# Fitting a helical minibinder to a SAF domain-containing protein

The target, a SAF domain-containing protein from Selenomonas, poses a mixed chemical problem. Its binding site combines glycine-rich loops, short strands and helices bearing both greasy and polar side chains. A binder must cover the hydrophobic surface while paying for any polar groups it takes away from water.

Target sequence: MAKAIIDHEPTIIPLTGPVSECITVAKRDLKAGEYIDGIGGYTTYGSIATAEETYAKGYVVYGLINKKTRMLKDAKKGQLLTLDMVELDTTTQLYQTRKLQDQMYNNGYALK

Starting binder, a three-helix design of 88 residues: HESDEEKEERLINIGFYIQNFANQIVNLYPLILKKMLKEGGSKEEAKKKIHRMFTGAKEEVREELSDVADPEELEIVEEALKEIEELI

Backbone model:
């Protein structure tokens, strides 16, 4: 691999941002007030949707889930979680960096 | 006792989580670097700030997975995080 790749400044910036997203699916029925048991647990799992659908429908990006994520509404097993159904941990660098990314691409993903 | 299928599913979900972190670096790092240079910052200062942001996110990924992943999976996670950080 050429040395220029290792030290090279990025010269290609994605024009429209991601084309797909990893989104969150309820692994079982979930109740309002319940906390997610973390990545790879028994409450949620990741799946894939187009970026356009994710932003339009407000699907929860799986990378924003953590053990401090709380359900605000009931979800049925297999339901794609939406941003209005969860209270995300907004104090994390992952959340703040994602919010910045969405603002810079102006993609309509409504993180608060 | 955990089945092979349950372990495979957990690894896939860990992979999705790590992929989100990698995507944030790929998508955002060049935009932040360019913006900071335009604002009169040095390349070195911009890289240090970006590294701090992604180091913080890396630690959050590690903390979230530490209670879920077994020791072998944690080695895979650490190797993946190291490779991703080298993109910056």
């Amino acid at each position: 691999m050429a040395k220029a790749i290792i030290d090279h400044e990025p010269t290609i910036i994605p024009l429209t941002g991601p084309v797909s997203e990893c989104i969150t699916v309820a692994k079982r029925d979930l109740k309002a007030g319940e906390y997610i048991d973390g990545i790879g647990g028994y409450t949620t799992y990741g799946s894939i949707a187009t970026a356009e659908e994710t932003y339009a429908k407000g699907y929860v990006v799986y990378g924003l889930i953590n053990k401090k994520t709380r359900m605000l509404k009931d979800a049925k097993k297999g339901q794609l979680l939406t941003l209005d159904m969860v209270e995300l941990d907004t104090t994390t660098q992952l959340y703040q960096t994602r919010k910045l990314q969405d603002q810079m691409y102006n993609n309509g993903y409504a993180l608060k | 006792h955990e089945s092979d299928e349950e372990k495979e599913e957990r690894l896939i979900n860990i992979g999705f989580y790590i992929q989100n972190f990698a995507n944030q670096i790929v998508n955002l790092y060049p935009l932040i670097l360019k913006k900071m240079l335009k604002e009169g910052g040095s390349k070195e200062e911009a890289k240090k700030k970006i590294h701090r942001m992604f180091t913080g996110a890396k630690e959050e990924v590690r903390e979230e997975l530490s209670d879920v992943a077994d020791p072998e999976e944690l080695e895979i996670v650490e190797e993946a995080l190291k490779e991703i950080e080298e993109l910056i």

Every structure and binding outcome here comes from computation rather than experiment. Mutations are always in the binder, and each mutant is compared with the parent, the best design so far.

## 1. Positions 16, 37 and 68

This mutant has alanine in place of Phe16, methionine in place of Leu37 and isoleucine in place of Val68. In helix 1, Phe16 lies against target Cys22, Gly46, Ile48 and Tyr62, and Leu37 grazes target Glu9. Val68, in helix 2, rests on target Ile39.

Once these mutations are adopted, the binder is predicted to bind more loosely, so the parent stays. Ala16 hardly reaches the target, Met37 has no lasting contact and Ile68 keeps the same partner. Losing the broad aromatic contact is the likeliest cost.

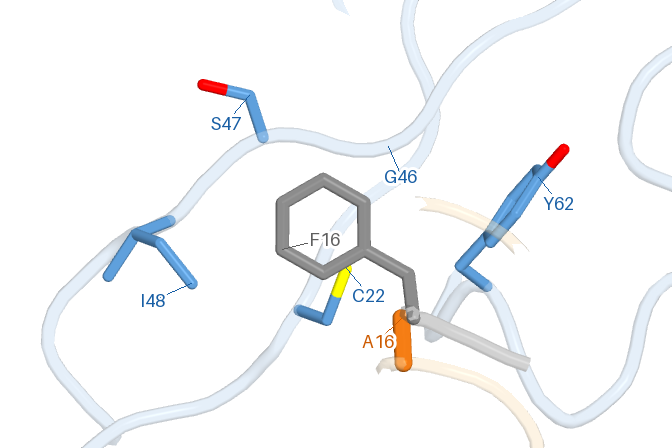
Alanine in place of Phe16 near target Cys22, Gly46, Ile48 and Tyr62, with old side chains gray, new ones orange and target residues blue. In every panel, a dashed line is a polar contact in that particular model; the text counts only contacts that most of the models share.

## 2. Position 68

Next comes threonine in place of Val68, the neighbor of target Ile39.

Assuming the binder acquires this mutation, the modelled complex is far more stable, and the mutant becomes the parent. Thr68 hydrogen-bonds to the backbone of target Ile39 and packs against target Gly40. Threonine is shaped like valine, so its hydroxyl probably satisfies the loop backbone without demanding more room.

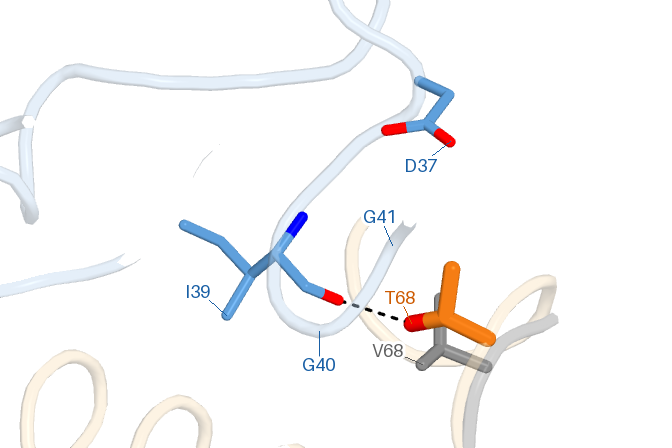
Threonine in place of Val68 beside target Ile39 and Gly40.

## 3. Positions 12, 31 and 32

Helix 1 receives glutamine in place of Ile12, lysine in place of Leu31 and tyrosine in place of Ile32. Ile12 has no regular partner, Leu31 contacts target Met104 and Tyr105, and Ile32 just brushes that methionine.

The mutations yield a binder predicted to grip more firmly, and all are carried forward. Gln12 remains free, Lys31 keeps both partners, and Tyr32 covers target Leu100 and Met104. The ring may bury more of this greasy helix face, though its share of the gain is not isolated.

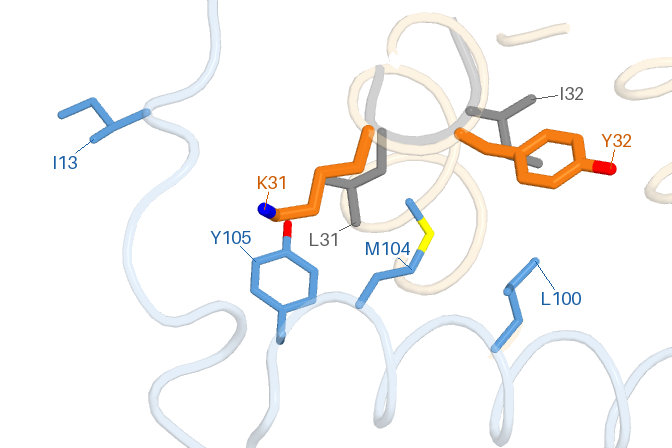
Lysine in place of Leu31 and tyrosine in place of Ile32 near target Leu100, Met104 and Tyr105.

## 4. Positions 27 and 87

Here we have histidine in place of Asn27 and isoleucine in place of Leu87. Asn27 touches target Gln101 and Tyr105, with a backbone hydrogen bond to the latter. Leu87, in helix 3, has no stable contact.

Upon mutation, the complex is expected to form about as readily, and the parent is kept. His27 retains the bond and trades target Gln101 for Gly17 and Pro18, apparently an even exchange. Ile87 only skims target Ile6.

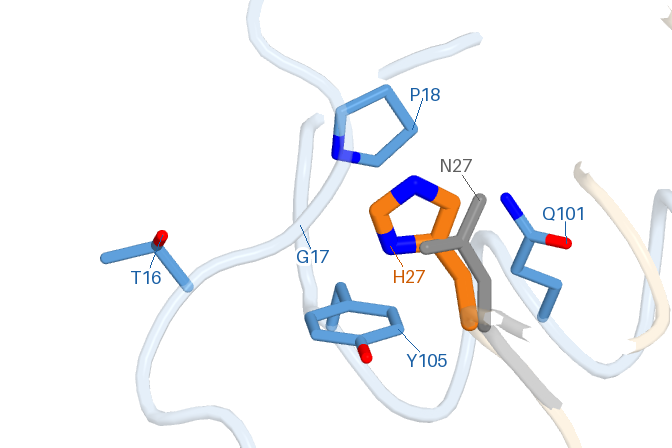
Histidine in place of Asn27 among target Gly17, Pro18, Gln101 and Tyr105.

## 5. Positions 14, 53 and 57

The mutations are leucine in place of Ile14, lysine in place of Met53 and leucine in place of Ala57. Ile14 grazes target Ile39. In helix 2, Met53 meets target Gln93, and Ala57 meets target Gln93 and Leu94.

This sequence is predicted to bind far more loosely and is dropped. No reliable binding geometry emerges, so crowding at position 57 is only a guess.

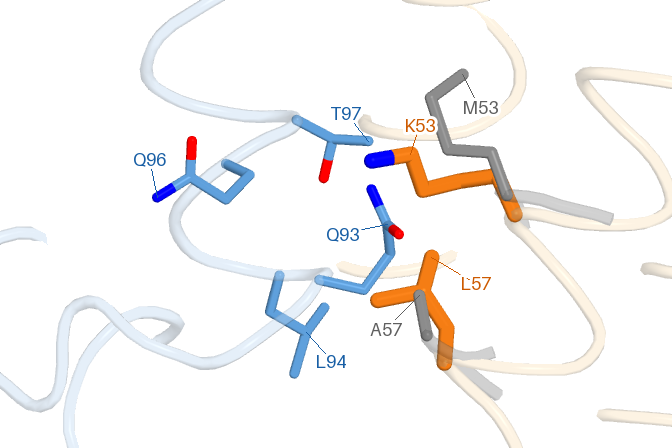
Leucine in place of Ala57 and lysine in place of Met53, overlaid on the parent's pose near target Gln93 and Leu94.

## 6. Positions 10, 14 and 17

Helix 1 takes lysine in place of Arg10, valine in place of Ile14 and isoleucine in place of Tyr17. Arg10 leans on target Gly40, Ile14 brushes target Ile39, and Tyr17 covers target Ile39 and Gly63.

With these adopted, computed binding is much weaker, and the parent stands. Lys10 and Val14 draw back, Ile17 contacts target Ile39 and Tyr62, and binder Glu64 loses its bond to the target Ile39 backbone. The smaller side chains may together leave the loop poorly supported.

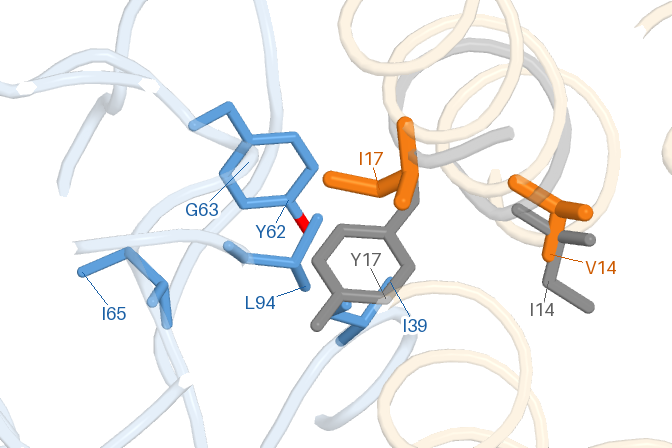
Isoleucine in place of Tyr17 and valine in place of Ile14 near target Ile39, Tyr62 and Gly63.

## 7. Positions 28, 43 and 60

This mutant carries lysine in place of Leu28, arginine in place of Lys43 and glutamine in place of Glu60. Leu28 packs against target Leu100 and Gln101, while Lys43 is unengaged. Glu60 touches target Thr92 and Gln93 and hydrogen-bonds to the backbone of target Gln93 and Leu94.

Assuming these changes, the modelled complex is far less stable, and they are discarded. The binder docks differently, with Lys28 bonding to the target Asp7 backbone and Gln60 against target His8. A carboxylate suits the free backbone NH groups at the start of a helix, so losing Glu60 may matter, as may putting charge beside target Leu100.

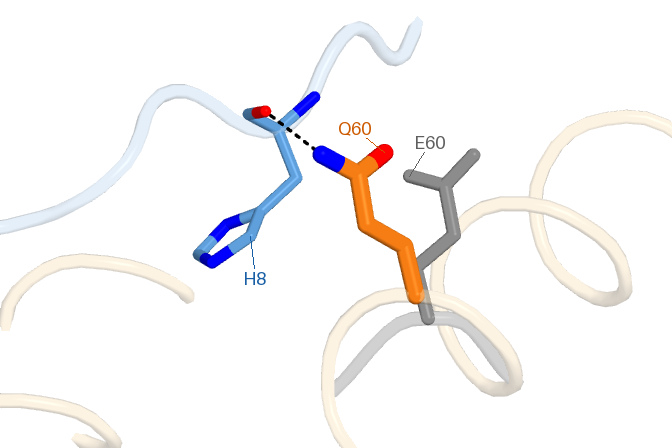
Glutamine in place of Glu60 near target His8, with the old binder overlaid on the new pose.

## 8. Positions 28, 54 and 65

Now consider tryptophan in place of Leu28, methionine in place of Phe54 and isoleucine in place of Leu65. Leu28 contacts target Leu100 and Gln101, Phe54 grazes target Thr97, and Leu65 rests on target Ile39.

The resulting binder is predicted to grip much less firmly, so the parent remains. Trp28 spreads from target Thr97 to Tyr105, but binder Asn27 and Lys31 lose packing, and Met54 and Ile65 lose touch with the target. The bulky ring may displace its neighbors.

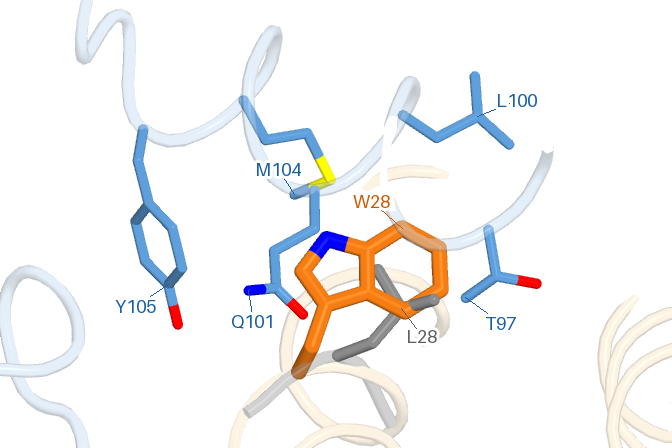
Tryptophan in place of Leu28 against target Thr97, Leu100, Gln101, Met104 and Tyr105.

## 9. Positions 28 and 56

This pair is valine in place of Leu28, which faces target Leu100 and Gln101, and threonine in place of Gly56, which scarcely reaches target Gln93.

Upon these mutations, the complex is expected to form more readily, making this the new parent. Val28 adds target Thr97 and Met104 to its partners, and Thr56 packs against target Gln93. A compact residue at 28 may let the helices sit closer, though either mutation could account for the gain.

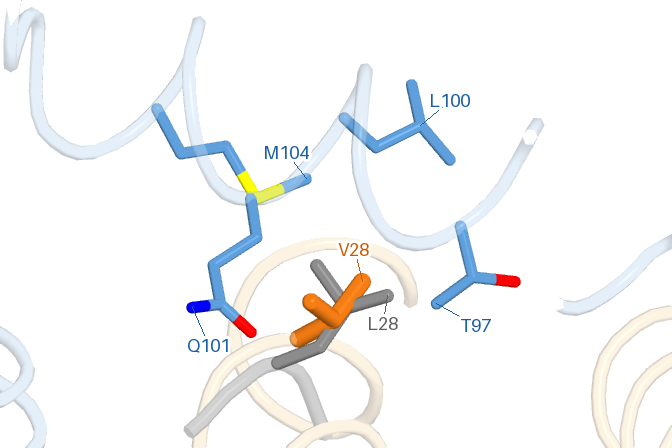
Valine in place of Leu28 against target Thr97, Leu100, Gln101 and Met104.

## 10. Positions 56 and 68

Helix 2 gets glycine in place of Thr56 and valine in place of Thr68. Thr56 touches target Gln93, and Thr68 contacts target Ile39 and Gly40, bonding to the former's backbone.

The sequence containing both reversions is predicted to bind far more loosely and is set aside. Gly56 barely reaches its partner and Val68 cannot make the bond. New contacts near the target's N-terminus do not compensate. This fits the hydroxyl's importance in mutant 2.

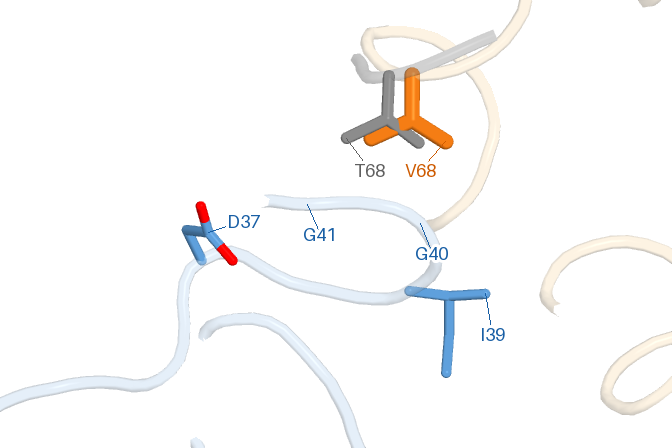
Valine in place of Thr68 beside target Ile39 and Gly40.

## 11. Positions 80 and 87

Helix 3 receives methionine in place of Ala80 and lysine in place of Leu87. Neither old residue holds a target contact.

Once they are adopted, predicted binding is much as before, and the parent stays. Met80 remains free, while Lys87 makes a backbone-to-backbone hydrogen bond with target Ile5 that seems to add little.

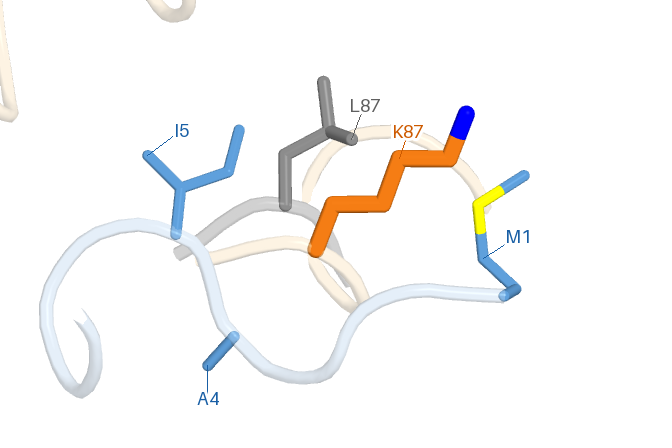
Lysine in place of Leu87 near target Met1, Ala4 and Ile5.

## 12. Position 13

The mutation is isoleucine in place of Asn13, which packs against target Tyr45 and Tyr62 and hydrogen-bonds to the target Gly46 backbone.

Assuming this change, the computed complex is far less stable, so Asn13 is retained. Ile13 keeps both tyrosines and adds target Ile39 and Gly40, but the bond disappears and binder Arg10 and Phe16 lose contacts. Extra hydrophobic packing probably cannot pay for leaving that backbone unpaired.

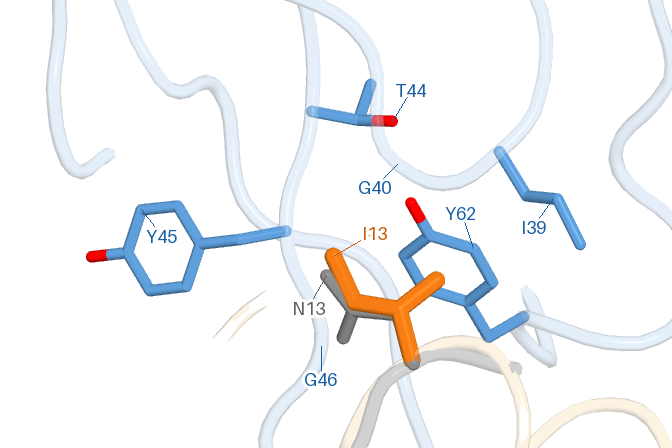
Isoleucine in place of Asn13 among target Ile39, Gly40, Tyr45, Gly46 and Tyr62.

## 13. Position 17

Here the binder has phenylalanine in place of Tyr17, which now contacts target Ile39, Gly63 and Leu94 and bonds to the target Ile65 backbone.

This yields a binder predicted to grip about as firmly, and the parent is unchanged. Phe17 keeps target Ile39 and Gly63 but loses the rest, suggesting that the ring matters more than its hydroxyl.

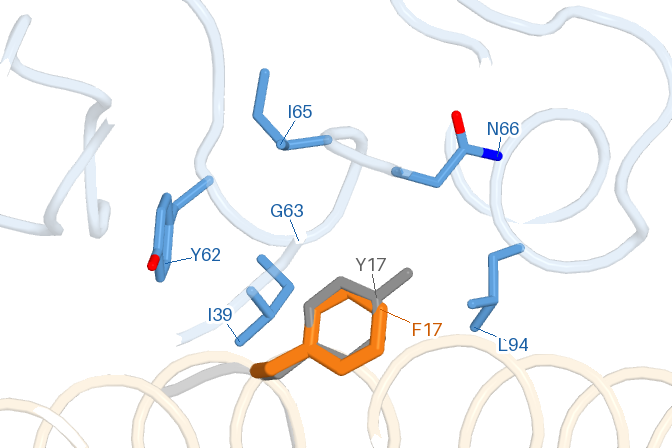
Phenylalanine in place of Tyr17 near target Ile39, Gly63, Ile65 and Leu94.

## 14. Positions 10 and 60

We turn to glutamine in place of Arg10, the partner of target Gly40, and lysine in place of Glu60, which bonds to the backbone of target Gln93 and Leu94.

Upon mutation, the complex is expected to form far less readily, and the parent holds. The binder adopts another pose, with Gln10 free and Lys60 brushing target Ile6. Lysine cannot accept the glutamate's hydrogen bonds, a plausible cause, though Arg10 changes too.

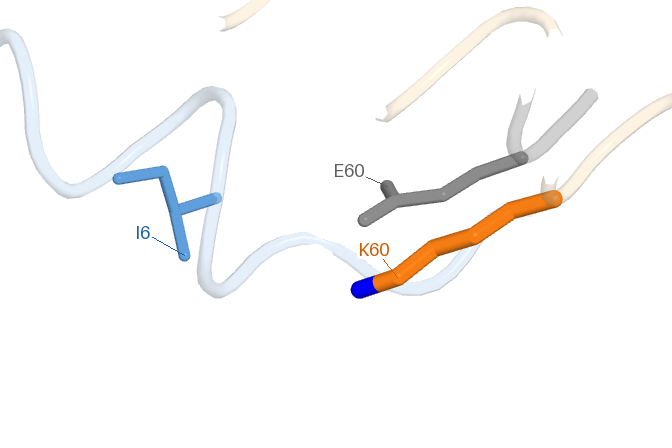
Lysine in place of Glu60 near target Ile6, with the old binder overlaid on the new pose.

## 15. Positions 17 and 28

This mutant has histidine in place of Tyr17 and tyrosine in place of Val28. Tyr17 engages target Ile39, Gly63, Ile65 and Leu94, and Val28 touches target Thr97, Leu100, Gln101 and Met104.

The sequence is predicted to bind much more loosely and is not kept. His17 has the same partners as Phe17 did, and Tyr28 those of valine, while binder Phe21 and Asn27 lose packing. Bulk at 28 or polarity at 17 could be responsible, but the contacts do not settle it.

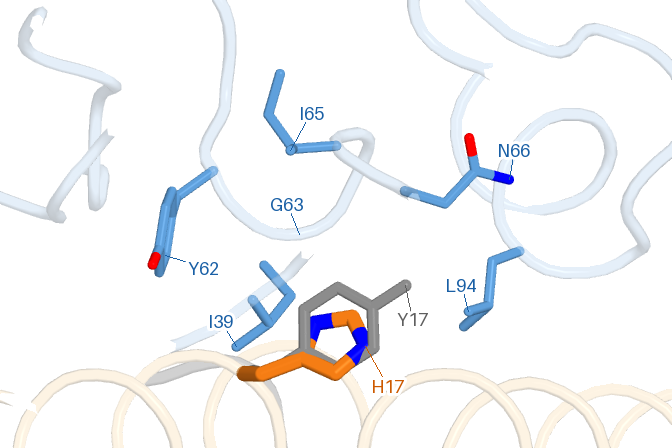
Histidine in place of Tyr17 near target Ile39, Gly63, Ile65 and Leu94.

## 16. Position 87

Lysine in place of Leu87, a residue without lasting target contact, now appears alone.

With it adopted, modelled binding is essentially unchanged, as is the parent. Lys87 has no steady partner either, so the backbone bond in mutant 11 was probably incidental.

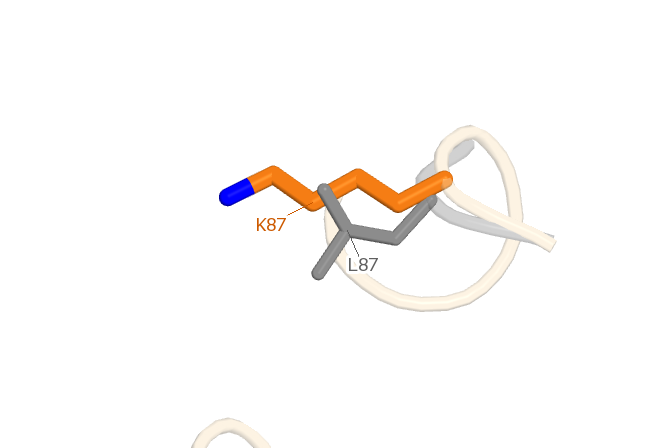
Lysine in place of Leu87, with no target residue near enough to show.

## 17. Positions 57 and 60

Helix 2 takes tryptophan in place of Ala57 and leucine in place of Glu60. Both old residues engage target Gln93 and Leu94, the glutamate through hydrogen bonds.

Assuming both mutations, the complex is predicted to be far less stable, and they are dropped. No dependable pose is found. Added bulk and the missing carboxylate are both plausible causes.

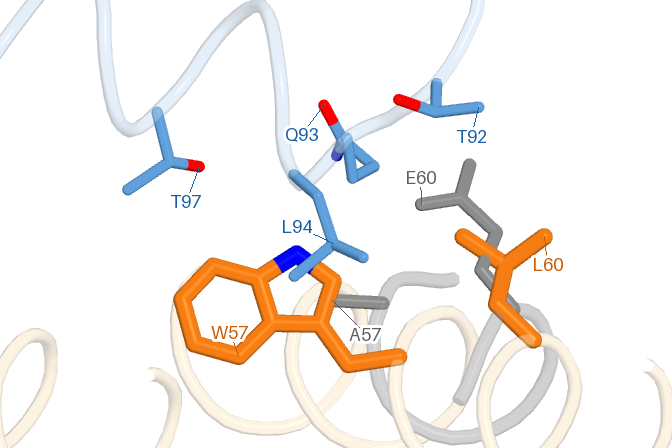
Leucine in place of Glu60 and tryptophan in place of Ala57 near target Thr92, Gln93 and Leu94.

## 18. Position 86

The change is alanine in place of Glu86, a helix 3 residue with no regular partner.

It yields a binder expected to grip about as firmly, so the parent stays. Ala86 grazes target Ala4 and binder Ile88 meets target Ile6, but these peripheral contacts appear unimportant.

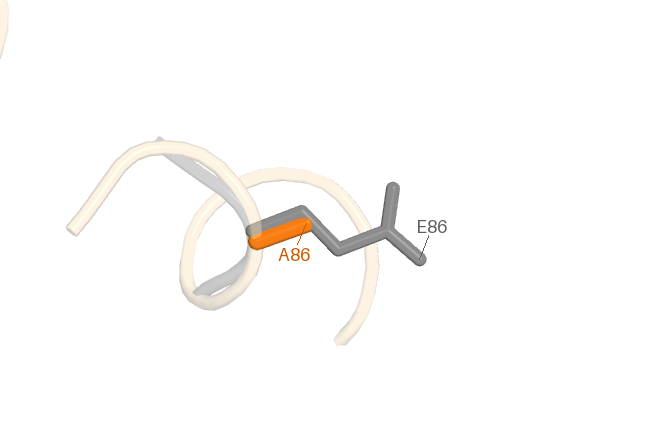
Alanine in place of Glu86, with no target residue close enough to draw.

## 19. Position 24

Helix 1 receives threonine in place of Gln24, which touches target Thr97 and bonds to the target Leu94 backbone.

Upon this mutation, the complex is predicted to form less readily, and Gln24 is kept. Thr24 still touches target Thr97 but bonds to target Gln101 instead, and binder Ala57 loses target Leu94. Threonine is probably too short to reach that backbone, and new bonds from binder Tyr29 and Lys31 do not compensate.

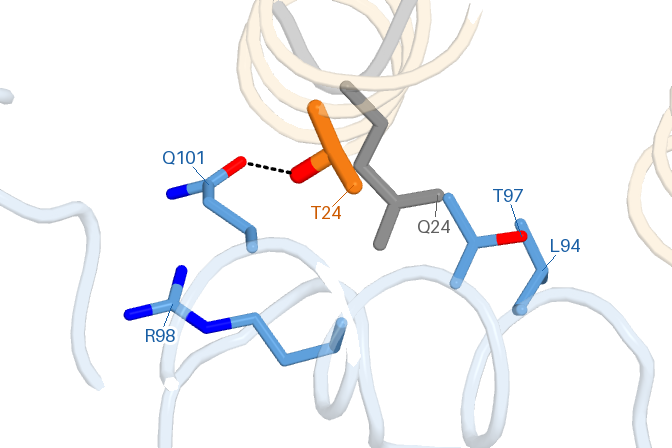
Threonine in place of Gln24 near target Leu94, Thr97 and Gln101.

## What this target asks of a binder

The best design is mutant 9, predicted to bind far better than the start, with a confidently modelled interface. It carries Gln12, Val28, Lys31, Tyr32, Thr56 and Thr68.

Final sequence: HESDEEKEERLQNIGFYIQNFANQIVNVYPKYLKKMLKEGGSKEEAKKKIHRMFTTAKEEVREELSDTADPEELEIVEEALKEIEELI

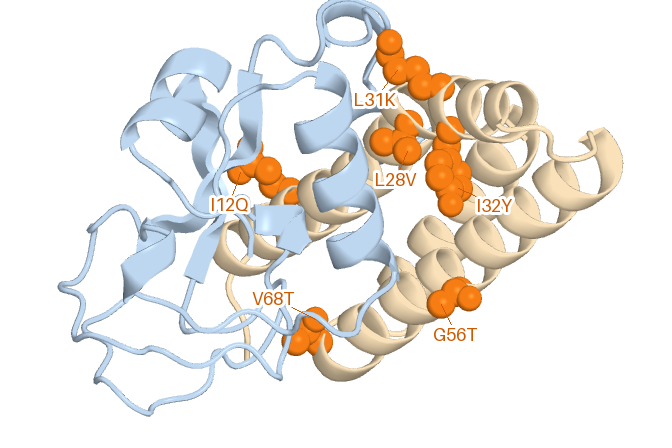
The final complex, with the target pale blue, the binder pale orange and side chains that differ from the start as orange spheres.

The predictions favor polar side chains that reach the target's backbone. Single mutations support threonine at 68, asparagine at 13 and glutamine at 24. Glutamate at 60 also looks important, although it is only ever replaced alongside other residues.

Around these anchors, the models favor an aromatic residue at 16 and tyrosine or phenylalanine at 17. Compact Val28 and aromatic Tyr32 suit the patch around target Leu100 and Met104, while Thr56 and small Ala57 suit target Gln93. Apart from the swap at 17, this evidence comes from combined mutations. Binder Glu9 forms a salt bridge with target Lys27, and Glu64 and Asp67 with target Lys67, all untested.

The predictions argue against trading the polar anchors for hydrophobic residues and, less certainly, against bulk at 57 or large rings or charge at 28. The changes tried in helix 3 bring no appreciable predicted gain.